# Side-chain chemistry at a minibinder's interface with endonuclease V

The starting design is a helical minibinder of 73 residues, and the prediction gives it no reliable placement on its target, a probable endonuclease V from Bacillota. All structures and changes in binding described here are computed, not measured.

Target: MLVAGVVILDANSLQVVESVVIQDTVEFPYIPGLFSFRELPPLVRAFKELKTTPQLVVCDGQGIAHPRRFGLASHLGVLFDIPTIGCGKTRLLGEYKEPAHQRGAYSPLIDQGEIIGGVLRTQPNIKPIFVSIGHGISLPTACTWITKLSPKYRLPETTRQADQLVNKVSAELNRSR

Starting design: MDDYFDILLYAFVFEVLSASGLSRREKARLYRRFLREMRRARTRREKLRIAERYLRRYGTPEDRRLFRWLRRQ

Here is the predicted structure of the unmutated complex.
């Protein structure tokens, strides 16, 4: 069983406006040699259930910081024609110099001479996070948005609230069994 | 049902195009073109024919093998 959660926040207040959870028991079968996004089908279904139209998506997954330069955040952005950002605590690839310690500082994440993302300091003197564009946004603008969405914690509120929603639903499913 | 089948085709074609040697801009353009064609298709057969065209042009022999498996689903 897969659980996918989408949370809509107001960008200024960071309050939850809407949330959708999809519990998907139909699984895409494993096919050797195909790198598929098993997360994509339930996320698409969750997006289709939204009553609020999002203007920007922060995805717990990679954008162009991906071996194919087109990760989950990129697929979602193209599919729904929405600006998207990939954001997380770990990277798939690339090299970087440690960014400056002040909030909002970032260093380029580089692979094969190409800038594929930014290593962003969301909180002073706290471990940075990895940001990549997905679709329809520049890297500097993406880093500005992620910094704004991370007023208190290392991870942005979009990621934190979505994780909390998914964890809550998963715990409820385990308890009802 | 049709929504789930469509999403599987999207994922498969997106994977094929992402693995191509095309620029990010050209990939995004092809993704949008593929989605337009899929929205206009009325039958599963038409959708499969659209996907097969992209596989023929951009896919590997292994991609074609995996697509034959998908068609049987």
């Amino acid at each position: 069983m897969l659980v996918a959660g989408v949370v809509i926040l107001d960008a200024n207040s960071l309050q939850v406006v809407e949330s959708v959870v999809i519990q998907d028991t139909v699984e895409f079968p494993y096919i050797p040699g195909l790198f598929s996004f098993r997360e994509l089908p339930p996320l698409v279904r969750a997006f289709k259930e939204l009553k609020t139209t999002p203007q920007l998506v922060v995805c717990d997954g990679q954008g162009i910081a991906h071996p194919r330069r087109f990760g989950l955040a990129s697929h979602l952005g193209v599919l729904f024609d929405i600006p998207t950002i990939g954001c997380g605590k770990t990277r798939l690839l690339g090299e970087y110099k440690e960014p400056a310690h002040q909030r909002g500082a970032y260093s380029p994440l580089i692979d094969q001479g190409e800038i594929i993302g930014g290593v962003l300091r969301t909180q002073p003197n706290i471990k940075p996070i990895f940001v990549s564009i997905g679709h329809g946004i520049s890297l500097p603008t993406a880093c500005t948005w992620i910094t704004k969405l991370s007023p208190k914690y290392r991870l942005p509120e979009t990621t934190r609230q979505a994780d909390q929603l998914v964890n809550k639903v998963s715990a409820e499913l385990n308890r009802s069994r | 049902m049709d929504d789930y089948f469509d999403i599987l085709l999207y994922a498969f074609v997106f994977e094929v195009l992402s693995a191509s040697g095309l620029s990010r801009r050209e990939k995004a353009r092809l993704y949008r073109r593929f989605l337009r064609e899929m929205r206009r298709a009325r039958t599963r057969r038409e959708k499969l024919r659209i996907a097969e065209r992209y596989l023929r042009r951009y896919g590997t022999p292994e991609d074609r093998r995996l697509f034959r498996w998908l068609r049987r689903q």

Mutations always refer to the binder, and each variant is built from and compared with the best design so far.

## The binder's helices and the target's loops

K27R/E62T/W69R underperforms in silico. These mutations lie in helices 2 and 4, but neither parent nor variant has a dependable pose, so contacts cannot explain the result. The starting design is retained.

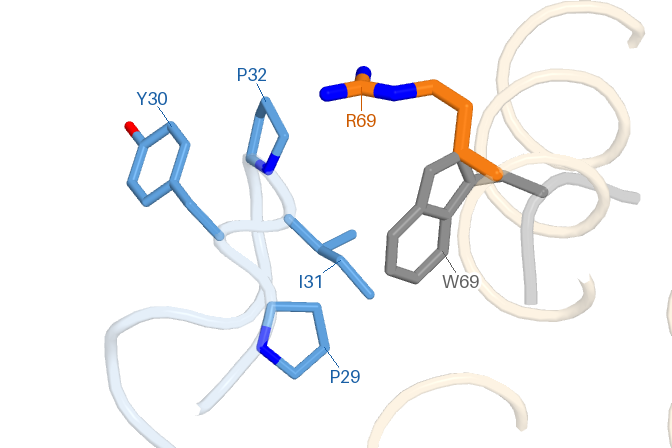
W69R near target Pro29, Tyr30, Ile31 and Pro32, with the old side chain in gray, the new one in orange and target residues in blue. Throughout, dashed lines are the polar contacts of just the one model drawn; only those that persist from model to model count as bonds in the text.

F14G/D63L comes out far ahead in the prediction and becomes the best design so far. The binder now has a defined pose, with Gly14 in helix 1 grazing target His75 and Leu63 in helix 4 grazing target Leu34. Such light contacts suggest that an obstacle has gone, either a bulky ring or a charge beside a nonpolar patch, although the two effects cannot be separated.

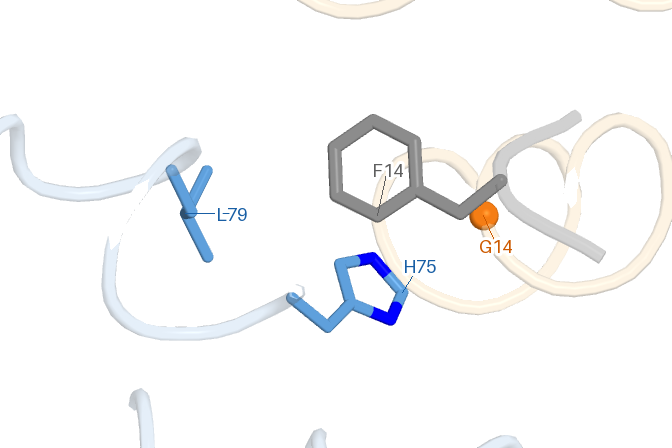
F14G near target His75 and Leu79.

A19F is predicted to be advantageous and is carried forward. In helix 1, Ala19 hardly reaches target Arg68, whereas Phe19 lies against both Arg68 and Leu34. An aromatic ring plausibly suits this site because it can cover a leucine and an arginine at once. The binder's Leu63 also settles onto target Leu34, while its Glu15 and Lys27 lose some packing.

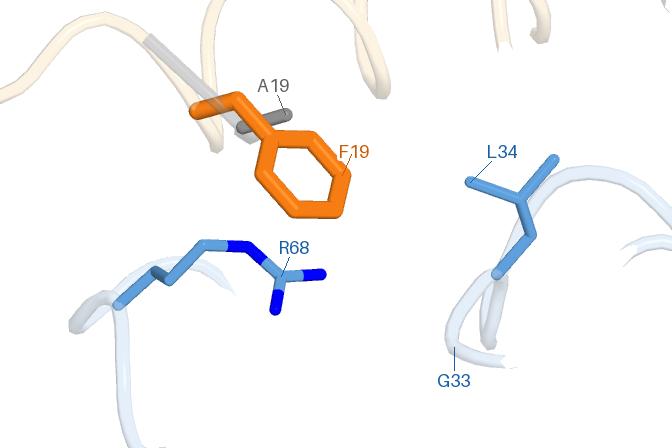
A19F with target Gly33, Leu34 and Arg68.

## The surfaces around target Phe37 and Val78

R32K is predicted to be tolerated, with essentially no change, and is not adopted. Arg32 in helix 2 hydrogen-bonds to target His135; lysine instead touches target Val78 and forms a salt bridge with Asp81. The positive charge is preserved, and the two arrangements appear to be of similar value.

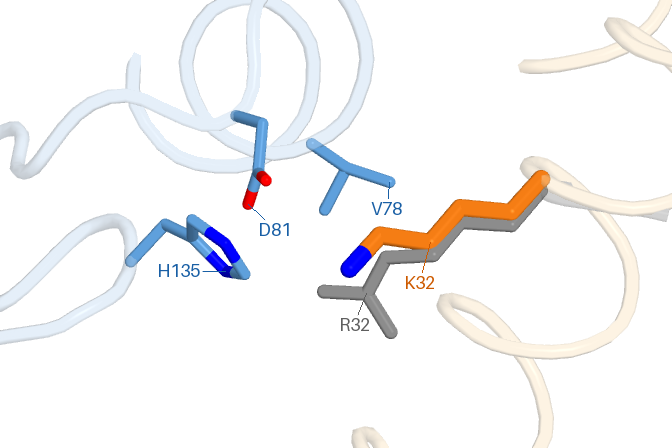
R32K with target Val78, Asp81 and His135.

E15L/A28V/R65E outperforms in silico, and all three mutations are kept. Glu15 in helix 1 makes hydrogen bonds along the target's Phe35 to Phe37 stretch and a salt bridge with Arg68. Leucine gives these up but keeps the contact with Leu34 and Phe37, where it may be cheaper to bury than a carboxylate. Binder positions 28 and 65 retain their target partners, Val78 and Ile31 respectively, and the binder's Arg32 gains a salt bridge with target Asp81. No single mutation can be given the credit.

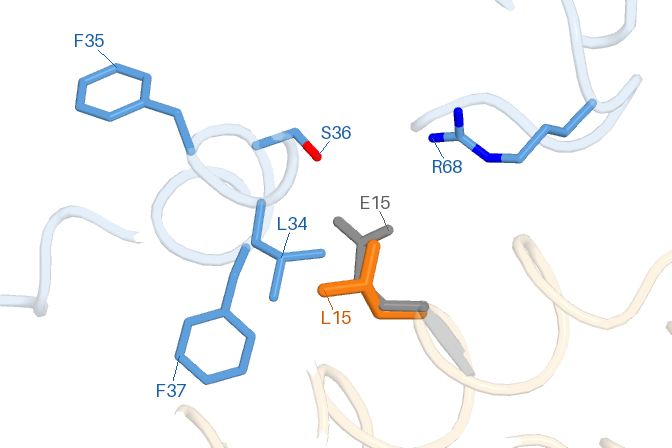
E15L with target Leu34, Phe35, Ser36, Phe37 and Arg68.

Y31R/R32H/L35M is predicted to be severely damaging, and the binder no longer docks reliably. In the parent's helix 2, Tyr31 hydrogen-bonds to target His75 and covers Val78 and Leu79, Leu35 also meets Leu79, and Arg32 engages Asp81 and His135. Placing a charge on this largely nonpolar patch is a plausible cause, though the loss of Arg32's polar contacts may contribute.

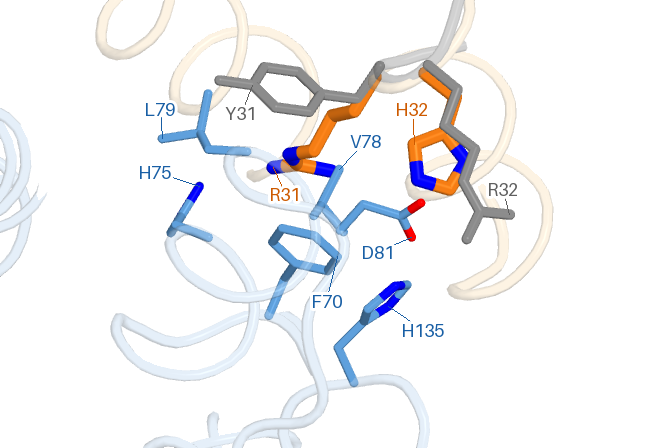
Y31R and R32H with target Phe70, His75, Val78, Leu79, Asp81 and His135.

## The region of target Leu34 and Arg68

F19A/E62K/L63Q comes out behind in the prediction. All three positions withdraw from target Leu34: Ala19 only brushes Arg68, Lys62 keeps just Ile31, and Gln63 makes marginal contact where leucine sat snugly. Uncovering Leu34 probably carries a cost, consistent with the earlier benefit of A19F alone.

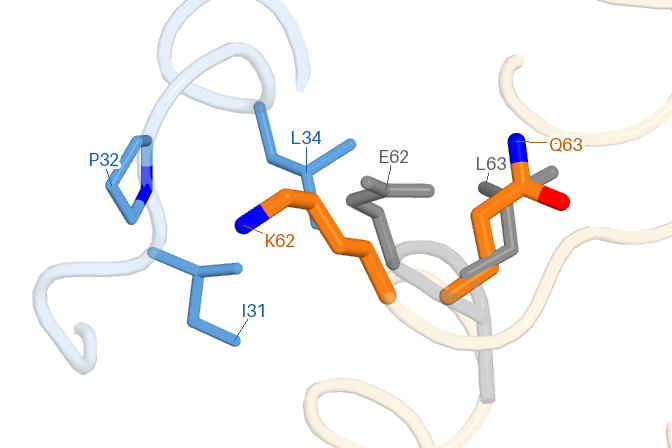
E62K and L63Q with target Ile31, Pro32 and Leu34.

S18Y is predicted to be very harmful. Ser18 in helix 1 hydrogen-bonds to target Arg68. Tyrosine trades that bond for one to His66 and spreads over Leu34, Phe37, Arg68 and Phe70, while the binder's Glu62 and Glu65 lose contact with target Leu34 and Ile31, respectively. The ring may be too large for the site, displacing helix 4 even as it adds contacts of its own.

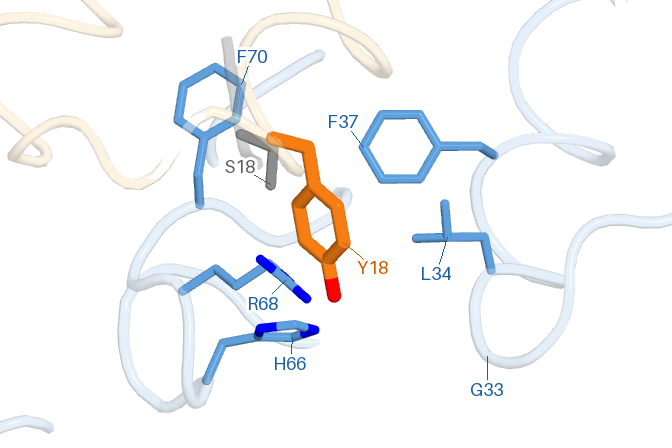
S18Y with target Gly33, Leu34, Phe37, His66, Arg68 and Phe70.

## The target helix from Phe37 to Lys48 and its surroundings

The prediction puts A11P/L63A ahead, making it the best design so far. Like alanine, Pro11 in helix 1 rests against target Phe37 and Leu40. It loses Pro41 but takes over from the binder's Tyr10 in making a backbone hydrogen bond to target His75. The binder's Met1 now reaches target Val44 and Lys48, while Ala63 only skims Leu34. Proline often bends a helix and may reposition the amino terminus here, but its effect is not isolated from that of L63A.

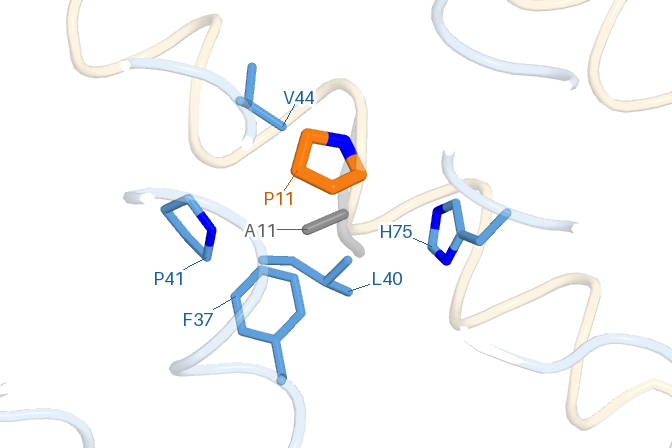
A11P with target Phe37, Leu40, Pro41, Val44 and His75.

I7M/R24D underperforms badly in silico, leaving no trustworthy pose. In the parent, Ile7 in helix 1 fits among target Pro41, Val44, Arg45 and Lys48, and Arg24 in helix 2 lies along Ile64 and Arg69. Flexible methionine may fit less well than branched isoleucine, and aspartate lacks arginine's long aliphatic stem; either could be responsible.

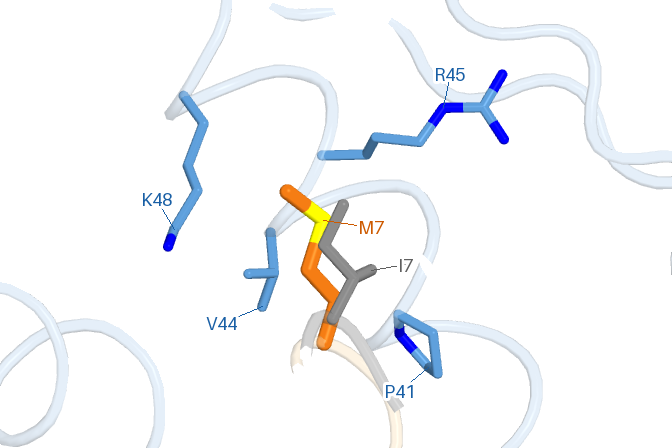
I7M with target Pro41, Val44, Arg45 and Lys48.

F12V/R24Q also falls far behind in the prediction. Val12 in helix 1 still meets target Phe37, though with less surface to offer than phenylalanine. Gln24 keeps target Arg69 but loses Ile64, and the binder's Met1 comes away from target Val44 and Lys48. Both replacements tried at position 24 are shorter than arginine, so reach may matter, although neither is tested alone.

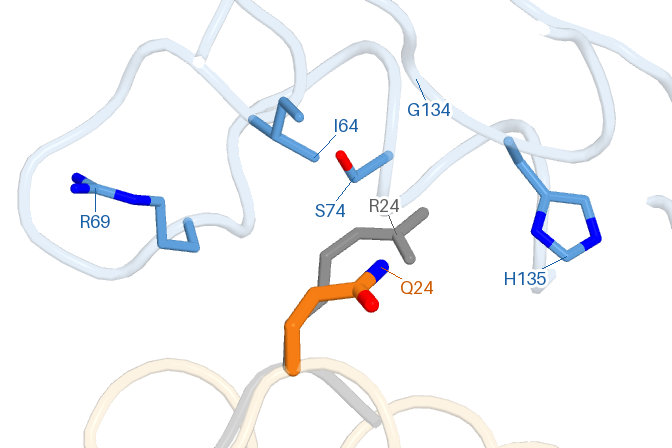
R24Q with target Ile64, Arg69, Ser74, Gly134 and His135.

I7L/G14F/K27R is predicted to be strongly damaging. Leu7 retains only target Val44 and Arg45, and Met1 again detaches. Arg27 loses lysine's hydrogen bond to the backbone of target Arg68 and its contact with Phe70. Phe14 presses against target Phe70 and His75, where glycine leaves room. Its ring may prevent close approach, which would agree with the gain from F14G/D63L, but the other mutations could also account for the loss.

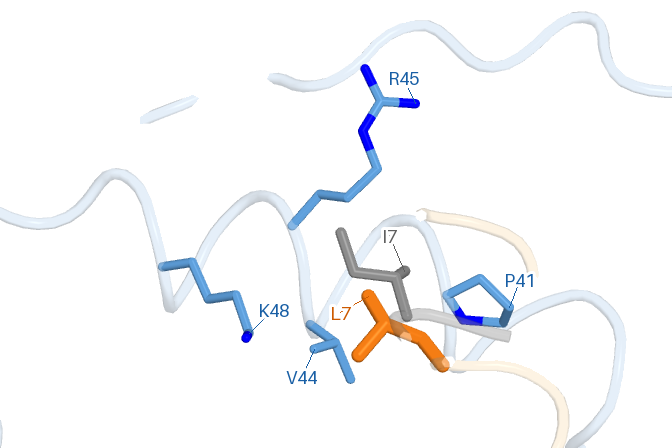
I7L with target Pro41, Val44, Arg45 and Lys48.

## The target-facing sides of helices 1 and 2

F19Q/V28Y/Y31E is predicted to be highly harmful, and the binder's placement becomes uncertain. Polar side chains replace the rings covering target Leu34 and Leu79, while a bulky tyrosine replaces the valine against Val78. Both variants that put a charge at position 31 lose their pose, suggesting that the tyrosine matters, though each carries other mutations.

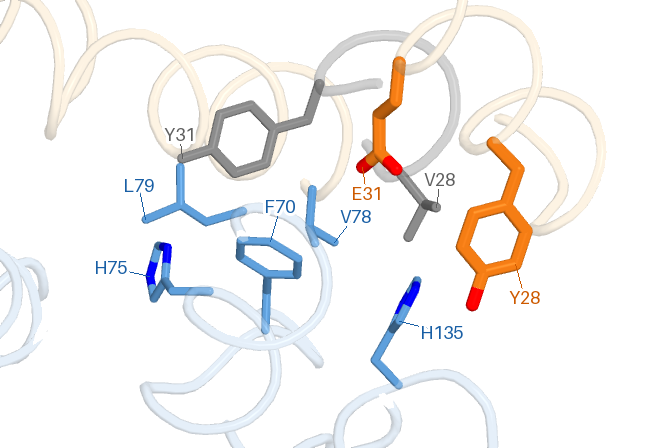
Y31E and V28Y with target Phe70, His75, Val78, Leu79 and His135.

With D2Y/P11I, the design comes out well behind in the prediction. Tyr2, in the amino-terminal loop, touches target Lys48 but cannot replace aspartate's salt bridge. Ile11 adds contact with target Pro41 and Val44, yet the backbone hydrogen bond to His75 disappears and Met1 lets go of the target. The added nonpolar contact apparently fails to repay these losses.

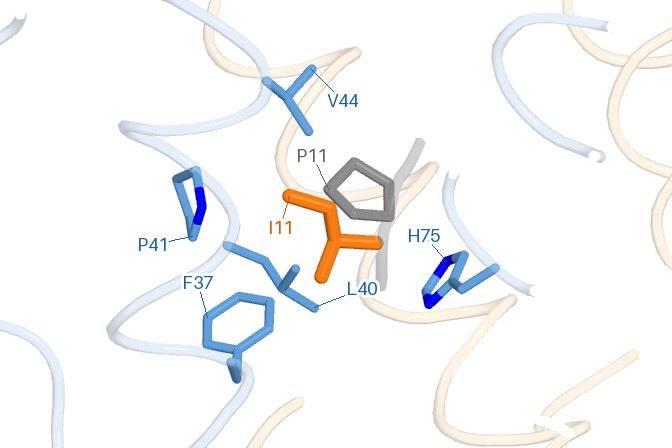
P11I with target Phe37, Leu40, Pro41, Val44 and His75.

L15F/F19K underperforms by a wide margin in silico. Phe15 meets the same target residues as leucine, Leu34 and Phe37. Lys19 abandons Leu34 and brings a positive charge close to target Arg68, and Met1 is once more released. Charge repulsion and lost nonpolar cover are likely contributors, although crowding by Phe15 cannot be excluded.

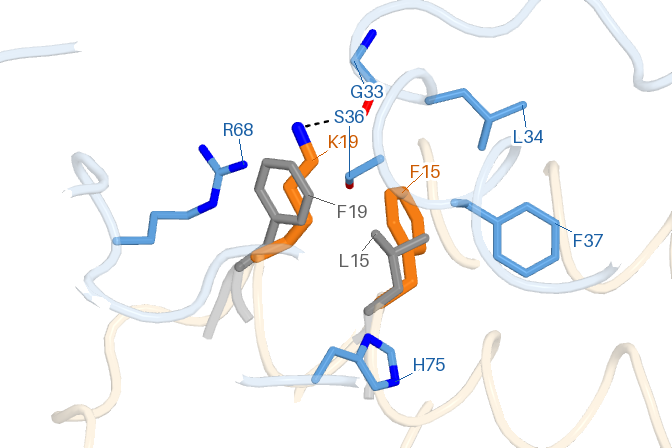
L15F and F19K with target Gly33, Leu34, Ser36, Phe37, Arg68 and His75.

## The overall interface

The best design overall carries A11P/F14G/E15L/A19F/A28V/D63A/R65E. It far outperforms the starting design in silico and has a confidently modelled interface.

Final design: MDDYFDILLYPFVGLVLSFSGLSRREKVRLYRRFLREMRRARTRREKLRIAERYLRRYGTPEARELFRWLRRQ

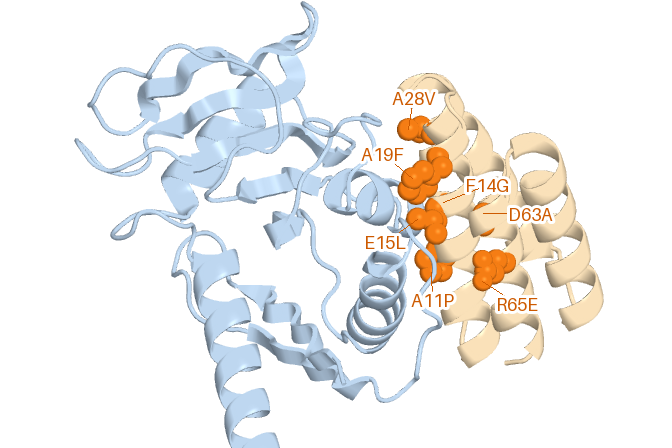
The final complex, with the target in pale blue, the binder in pale orange and side chains that differ from the start as orange spheres.

The predictions favor a binder that covers the target's nonpolar surfaces with closely fitting side chains. In helix 1, these are branched Ile7 near target Val44, compact Pro11 by Leu40, Phe12 and Leu15 against Phe37, and aromatic Phe19 across Leu34 and Arg68. In helix 2, Val28, Tyr31 and Leu35 cover target Val78 and Leu79, and the long Arg24 reaches Ile64. In helix 4, Leu66 and Trp69 lie along the target loop around Pro29, while alanine suffices at position 63.

The favored polar contacts join the binder's Met1 backbone and Asp2 to target Lys48, its Ser18 and Lys27 to target Arg68, and its Pro11 backbone and Tyr31 to target His75. The predictions argue against bulk at binder positions 14 and 18, charge at 19 or 31, shorter side chains at 24, and changes that release Met1. Of these cautions, only the one at position 18 rests on a mutation tested alone.